# Side-chain changes in a minibinder against Ferredoxin-2

The binder covered a patch of Ferredoxin-2 formed by short helices and cysteine-containing loops. Valine, proline and isoleucine side chains gave this surface a nonpolar middle, bordered by aspartates, glutamates and exposed backbone.

Target sequence: MTYVVTDNCIACKYTDCVEVCPVDCFYEGENTLVIHPDECIDCGVCEPECPADAIRPDTEPGMEDWVEFNRTYASQWPVITIKKDPMPDHKKYDGETGKREKYFSPNPGTGD

Starting binder, 73 residues: EYEWRELVKKYPDFLRKLKRFTREVRRSEDGEKVLEEFKEEIREEFEDEEMVEMMIEFAEFVFDEIIRRLRRR

Modelled complex:
């Protein structure tokens, strides 16, 4: 069981969630974050911290694709443990749907 | 979950110690000793007995889940 980062994080990347993760299982992409599903301890502390409500439990219906999305990039991107400023235009993209197909970048972020 | 969230937000020093603890558990051959030493550190560093109890309960949960995941690999 795990939490996963979903579409709402893309192009916003608020990073409030990373500060509270006790196992530091967040990994940073160029314009989003992911959780490593095998490192996450399912504590749920990060979920209410996200202003975009991007973090969801894998038990929600239809989350299998997002679990694999998170697993794929968690193995490639650098760890992030410290909160950063959000993406410059986060307010423009906050609440938009379908951002994975429109804006997602597979490139890694800078991490810590 | 609400209580753990409030705990880590109210006590940033606890969260910092907890993050170090989780790293130590992952790399230690004797995780149980690391857990017991951490519990002693928390009892020494924090005065609110109710909050210390919650901190220890959270640390035990985190420890158990880390160990479970290490054994599944």
């Amino acid at each position: 069981m795990t939490y996963v980062v979903t579409d709402n994080c893309i192009a916003c990347k608020y990073t409030d969630c990373v500060e509270v993760c006790p196992v530091d299982c967040f990994y940073e992409g160029e314009n989003t974050l992911v959780i490593h599903p095998d490192e996450c301890i399912d504590c749920g502390v990060c979920e209410p911290e996200c202003p975009a409500d991007a973090i969801r439990p894998d038990t929600e219906p239809g989350m299998e694709d997002w679990v694999e999305f998170n697993r794929t990039y968690a193995s490639q991107w650098p760890v992030i443990t410290i909160k950063k400023d959000p993406m410059p235009d986060h307010k423009k993209y906050d609440g938009e749907t379908g951002k994975r197909e429109k804006y997602f970048s597979p490139n890694p972020g800078t991490g810590d | 979950e609400y209580e753990w969230r409030e705990l880590v937000k109210k006590y940033p020093d606890f969260l910092r110690k907890l993050k170090r603890f989780t790293r130590e558990v992952r790399r230690s051959e004797d995780g149980e000793k690391v857990l017991e030493e951490f519990k002693e550190e928390i009892r020494e560093e924090f005065e609110d007995e109710e909050m210390v109890e919650m901190m220890i309960e959270f640390a035990e949960f985190v420890f158990d889940e880390i160990i479970r995941r290490l054994r599944r690999r």

The binder's first helix lay against target Val20, Cys43, Pro48 and Glu49, its second followed the target from Glu19 to Asp24, and its fourth covered target Val23, Ile41 and Cys43. All structures and binding effects were computed, and none was tested experimentally. Each variant was made from, and compared with, the best design so far, called the parent.

## R5Y and L15F

Binder Arg5 rested against target Pro48 and formed a salt bridge with Glu49, while binder Leu15 touched target Val20. Replacing both with aromatics was predicted to be deleterious. Tyr5 hydrogen-bonded to target Glu49 and Phe15 spread across target Glu19 to Pro22, but binder Lys19 lost its hydrogen bond to the target backbone. The larger rings may have displaced useful neighbors.

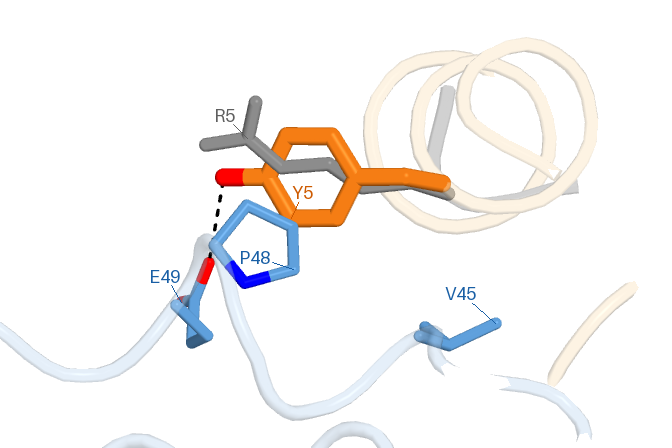
R5Y beside target Val45, Pro48 and Glu49, with the old side chain gray, the new one orange and target residues blue. Only one of the repeated predictions is pictured each time, with dashes for its possible hydrogen bonds; some don't hold up in repeat predictions, and the text doesn't count them.

## R5Y, F61Y and R69K

R5Y was next combined with changes at binder Phe61, which touched target Cys43, and Arg69, which hydrogen-bonded to the backbone of target Met1 and Cys40. Predicted binding was essentially unchanged, and the parent stayed. Tyr61 added hydrogen bonds to the backbone of target Ile41 and Asp42, whereas Lys69 kept only the bond to Cys40. Gains and losses may have cancelled.

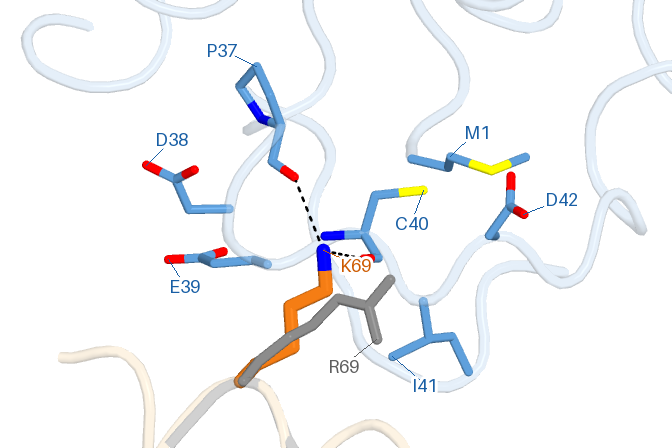
R69K near target Met1, Cys40 and Ile41.

## V8L and F61L

Binder Val8 touched target Val20, and Phe61 lay against target Cys43. Leucine at both positions produced a large predicted loss. The binder settled differently, with Leu8 on target Val45, Leu61 on Ile41 and binder Arg5 paired with target Glu47 instead of Glu49. Side-chain shape evidently mattered here, since both replacements were still nonpolar.

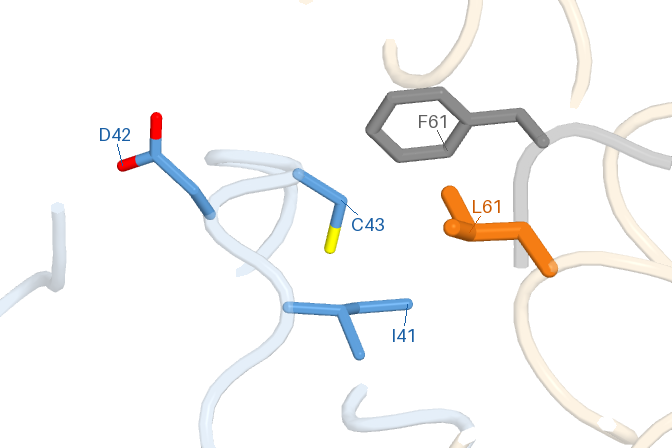
F61L near target Ile41, Asp42 and Cys43.

## V8I, F61N and E65D

The same two positions were changed along with binder Glu65, which leaned on target Ile41. This variant was a far poorer predicted binder. It could not be placed reliably on the target, so its contacts were unknown. Exchanging a ring for a small polar amide may have removed important nonpolar surface.

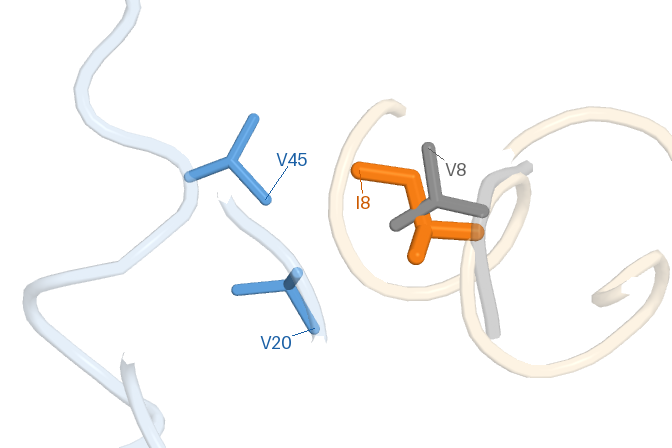
V8I near target Val20 and Val45, with the variant laid onto the parent's pose.

## E1S and R69K

Binder Glu1 only grazed target Tyr3 and Cys43, while Arg69 bonded to the backbone of target Met1 and Cys40. The pair was predicted to be beneficial, and the variant became the parent. Ser1 formed a backbone-to-backbone hydrogen bond with target Cys43, and Lys69 bonded to the backbone of target Met1, Pro37 and Cys40. A small, uncharged first residue may have let the chain approach this acidic surface, though neither change was tested alone.

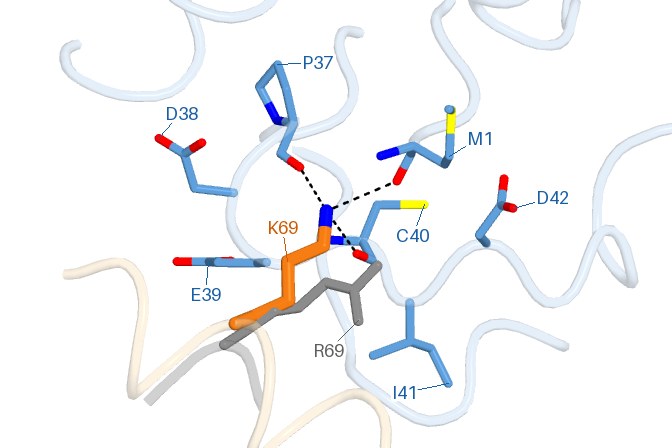
R69K near target Met1, Pro37 and Cys40.

## W4Y and R73L

Binder Trp4 covered target Cys43, and Arg73 had no lasting contact with the target. Predicted binding was reduced. Tyr4 merely brushed target Val45, Leu73 remained unengaged, and binder Arg5 lost its salt bridge to target Glu49. The smaller ring probably could not replace tryptophan's broad face.

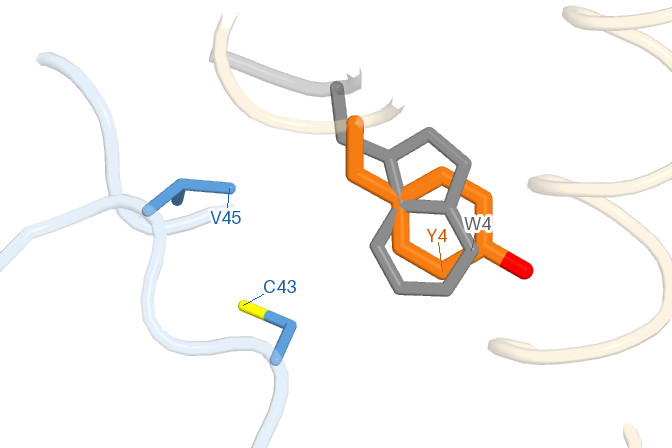
W4Y near target Cys43 and Val45.

## S1N, K9V and R26K

Binder Ser1 bonded to target Cys43, Lys9 paired with target Glu49, and Arg26 touched target Val23 while bonding to the Glu39 backbone. Changing all three gave a predicted loss. Asn1 and Val9 made only glancing contact, and Lys26 bonded to the backbone of target Val23 instead. Losing both the Cys43 bond and a salt bridge was a plausible cause.

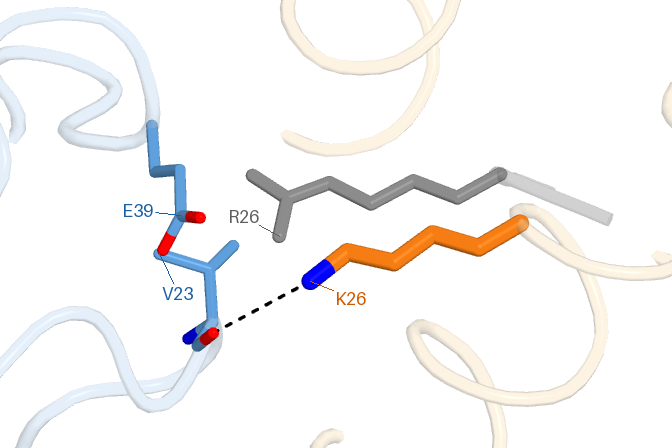
R26K near target Val23 and Glu39.

## E65A and I66E

These neighbors in the binder's fourth helix touched target Ile41 and Val23, respectively. The changes were predicted to be strongly deleterious. Both contacts faded, and the binder moved, drawing its first helix away from target Val20 and Glu49. Alanine was probably too short to cover Ile41, and a carboxylate was a poor match for Val23.

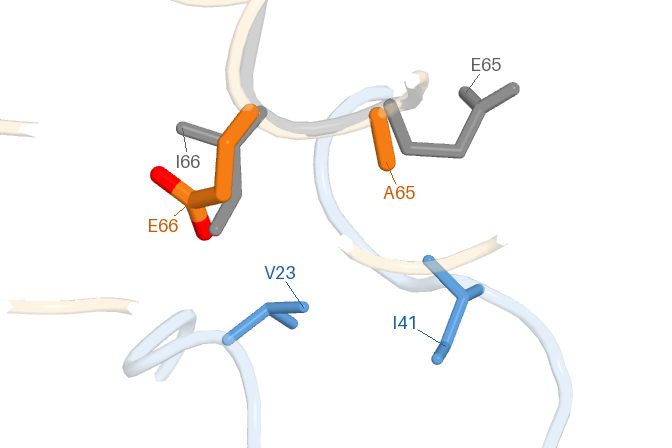
I66E and E65A near target Val23 and Ile41, with the parent laid onto the new pose.

## V62T and R73Q

Binder Val62 sat against target Ile41, whereas Arg73 had no regular partner. Predicted binding improved, and both changes were carried forward. Thr62 kept the Ile41 contact, Gln73 lightly touched target Asp38, and binder Phe61 reached target Asp42. Threonine preserves valine's branched shape, but these small differences did not clearly explain the gain.

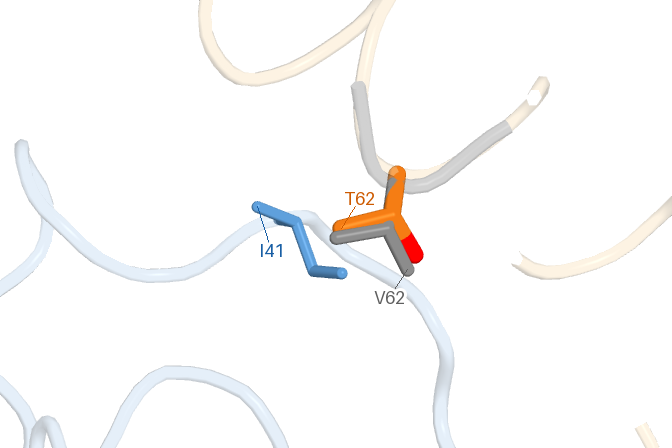
V62T beside target Ile41.

## T22S and E44R

Binder Thr22 hydrogen-bonded to the backbone of target Pro22 and touched Val23, while Glu44, in the third helix, lay outside the interface. The variant was predicted to be neutral and was not kept. Ser22 preserved both interactions and Arg44 found no partner, suggesting that a small hydroxyl side chain sufficed at position 22.

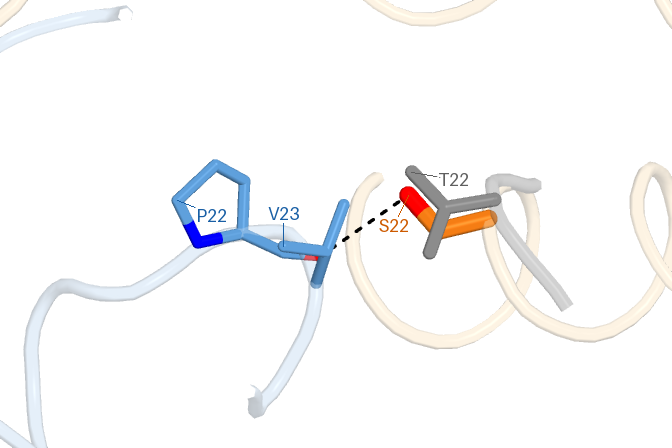
T22S beside target Pro22 and Val23.

## S1V and L15F

Binder Ser1 held the backbone bond to target Cys43, and Leu15 by now touched both target Val20 and Pro22. A large predicted loss followed. Val1 lost the bond, Phe15 kept only Val20, and binder Arg5 and Lys9 both lost their salt bridges to target Glu49. As in the earlier L15F variant, the ring may have been too bulky, although Val1 could have shared the cost.

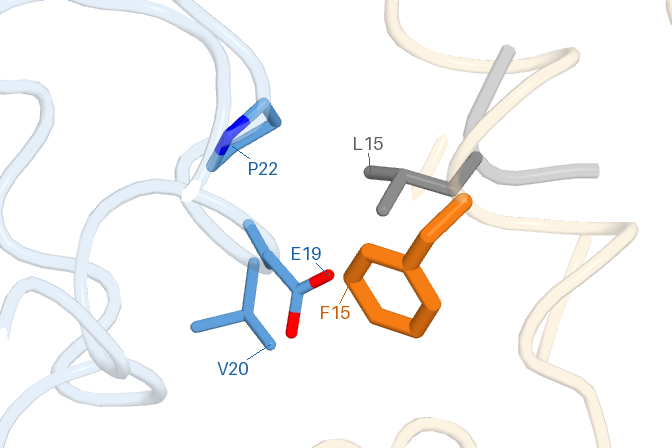
L15F near target Glu19, Val20 and Pro22.

## R5M, E65Y and K69L

Binder Arg5 paired with target Glu49, Glu65 touched target Ile41, and Lys69 bonded to the backbone of target Met1, Pro37 and Cys40. Predicted binding was greatly reduced. Met5 kept nonpolar contacts without the salt bridge, Tyr65 bonded to the backbone of target Met1, and Leu69 lay against target Asp38 and Glu39. Shielding those carboxylates with leucine may have been costly, but no change could be singled out.

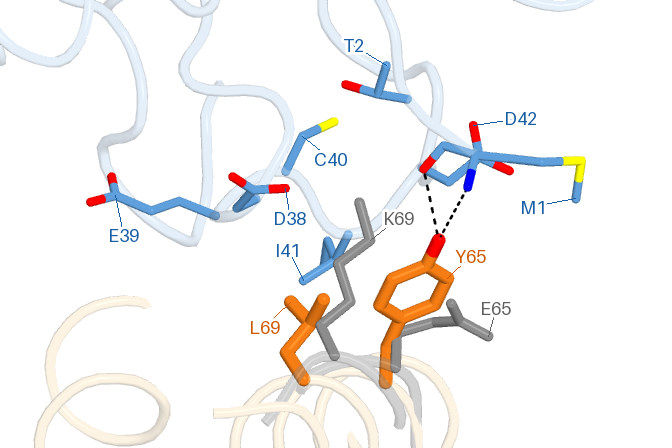
K69L and E65Y near target Met1, Asp38, Glu39 and Ile41.

## R5Y, L15I and K69E

Binder Arg5 touched target Val45 and Pro48 and paired with Glu49, Leu15 covered target Val20 and Pro22, and Lys69 held its backbone bonds. This combination was a better predicted binder and became the parent. Tyr5 lay across target Val45, Pro48 and Glu49, and Ile15 kept leucine's contacts. Binder Lys19 gained bonds to the backbone of target Val18 and Cys21, and binder Arg23 paired with target Asp24.

Glu69, however, gave up the backbone bonds and sat near the like charge of target Glu39. A better-seated second helix may have outweighed that, so the result did not show that glutamate itself helped.

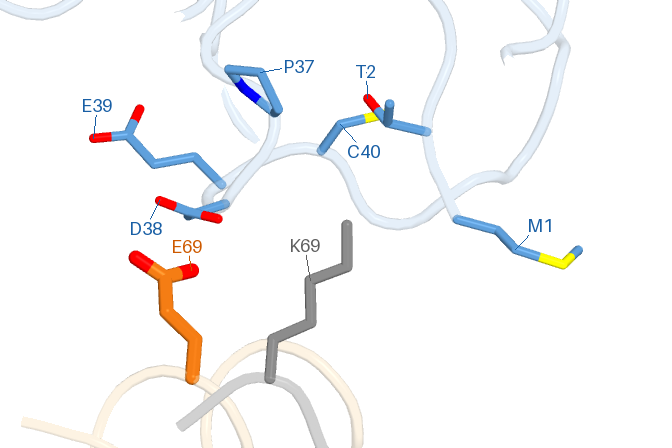
K69E near target Asp38, Glu39 and Cys40.

## T22F and F58M

Binder Thr22 bonded to the backbone of target Pro22, and Phe58 spanned target Pro22, Cys43 and Val45. Replacing them was predicted to be highly deleterious. Phe22 touched target Val23 but lacked the hydrogen bond, binder Ile66 lost Val23, and Met58 only skimmed the target. Crowding at one position and poorer filling at the other were both plausible.

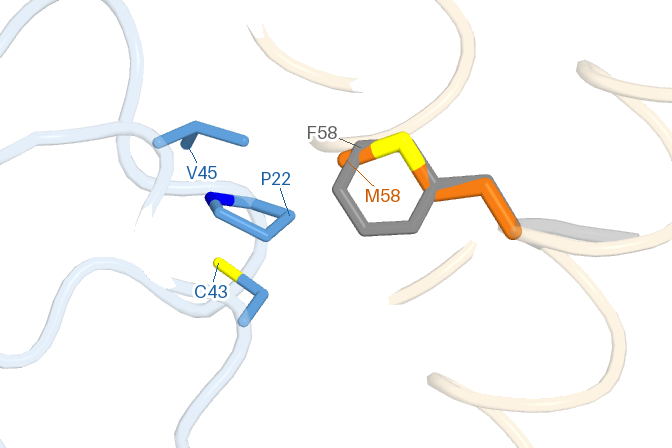
F58M near target Pro22, Cys43 and Val45.

## F58H and I66L

Binder Phe58, between target Pro22, Cys43 and Val45, was changed together with Ile66, which touched target Val23. The predicted loss was large. His58 made no sustained contact, Leu66 scarcely reached Val23, and binder Val8 left target Val20. A smaller, polar ring probably suited this nonpolar site poorly, and leucine's different branching may have added to the loss.

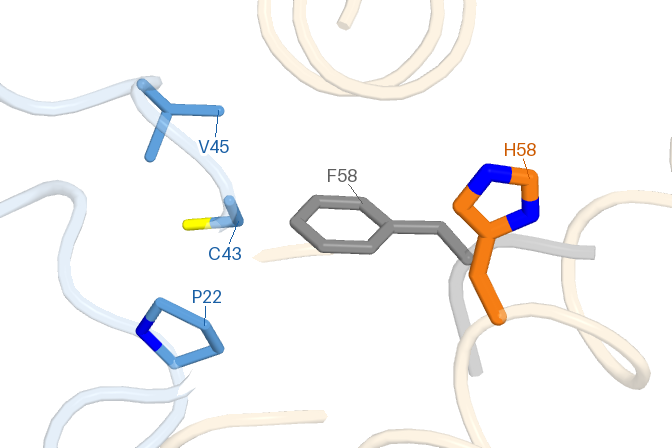
F58H near target Pro22, Cys43 and Val45.

## I15V, T22W and E69R

Binder Ile15 covered target Val20 and Pro22, Thr22 bonded to the Pro22 backbone, and Glu69 lay beside target Glu39. Predicted binding fell sharply. Val15 made only slight contact, Trp22 bonded to the backbone of target Val23, and Arg69 did not recover its original hydrogen bonds. Binder Phe58 also lost target Pro22. The bulky tryptophan may have pushed the helices away, outweighing any relief of charge repulsion.

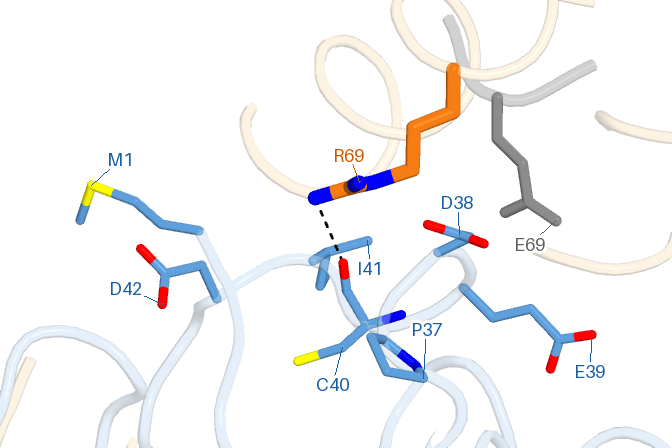
E69R near target Asp38, Glu39, Cys40 and Ile41.

## K10E and I15L

Binder Lys10 had no persistent target contact, and Ile15 touched target Val20 and Pro22. The changes were predicted to be neutral, leaving the parent in place. Glu10 stayed clear of the target, and Leu15 kept Val20 but not Pro22. Leucine and isoleucine appeared roughly interchangeable here.

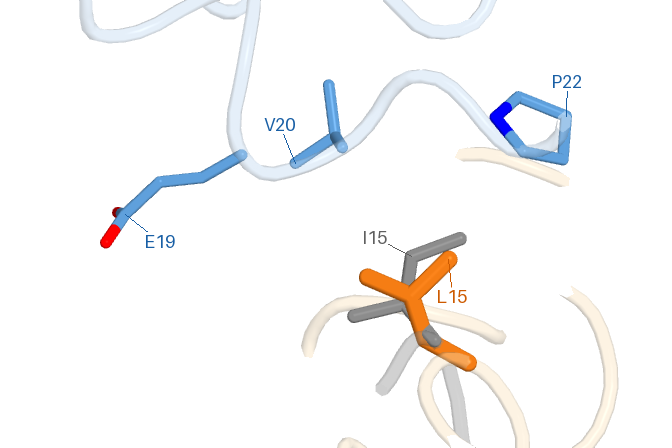
I15L near target Glu19, Val20 and Pro22.

## I15T and K19V

Binder Ile15 sat on target Val20 and Pro22, while Lys19 touched Pro22, bonded to the backbone of target Val18 and Cys21, and paired with Asp24. The variant was a much poorer predicted binder, and no dependable arrangement of the complex emerged. Valine could supply none of lysine's polar side-chain interactions, and threonine offered less nonpolar surface, so the second helix probably lost its hold.

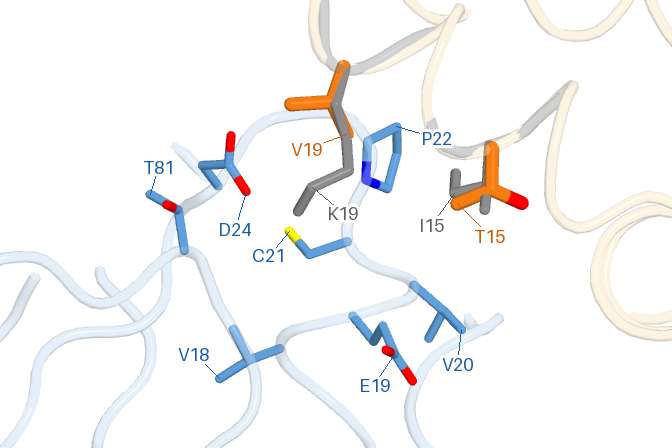
K19V and I15T near target Val18, Val20, Cys21, Pro22 and Asp24, with the variant laid onto the parent's pose.

## The resulting design

The best design overall came from the R5Y, L15I and K69E variant. Relative to the start, it carried E1S, R5Y, L15I, V62T, R69E and R73Q. Its interface was modelled with confidence, and its predicted binding was greatly improved.

Final sequence: SYEWYELVKKYPDFIRKLKRFTREVRRSEDGEKVLEEFKEEIREEFEDEEMVEMMIEFAEFTFDEIIRELRRQ

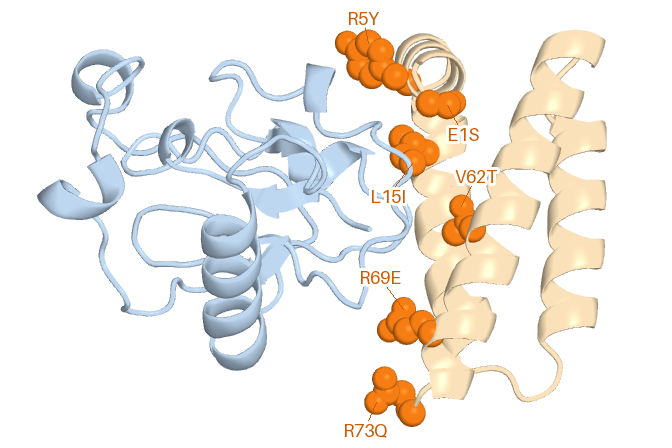
The whole final complex, with the target pale blue, the binder pale orange and side chains differing from the start shown as orange spheres.

## What this target wants from a binder

Because changes always came in groups, each preference was an inference. The predictions favored closely fitted cover over the target's nonpolar middle: binder Phe58 between target Pro22, Cys43 and Val45, Trp4 and an aromatic residue 61 around target Cys43 and Ile41, and Ile66 on target Val23. Target Val20 suited binder Val8 and leucine or isoleucine at 15. Target Ile41 suited a small branched residue at binder position 62 and the long side chain of Glu65.

Around that middle, the predictions favored binder Ser1 bonded to the backbone of target Cys43, threonine or serine at 22 bonded to the backbone of target Pro22, and binder Lys19 and Lys9 paired with target Asp24 and Glu49, respectively. Binder position 5 accepted arginine or tyrosine, and position 69 showed no clear charge preference.

The predictions disfavored variants with aromatics at binder positions 15 or 22, smaller side chains at 4, 58 or 61, a charge against target Val23 at 66, or valine in place of either interface lysine. Extra contacts alone did not ensure a predicted gain, and the better designs kept all three contacting helices seated together.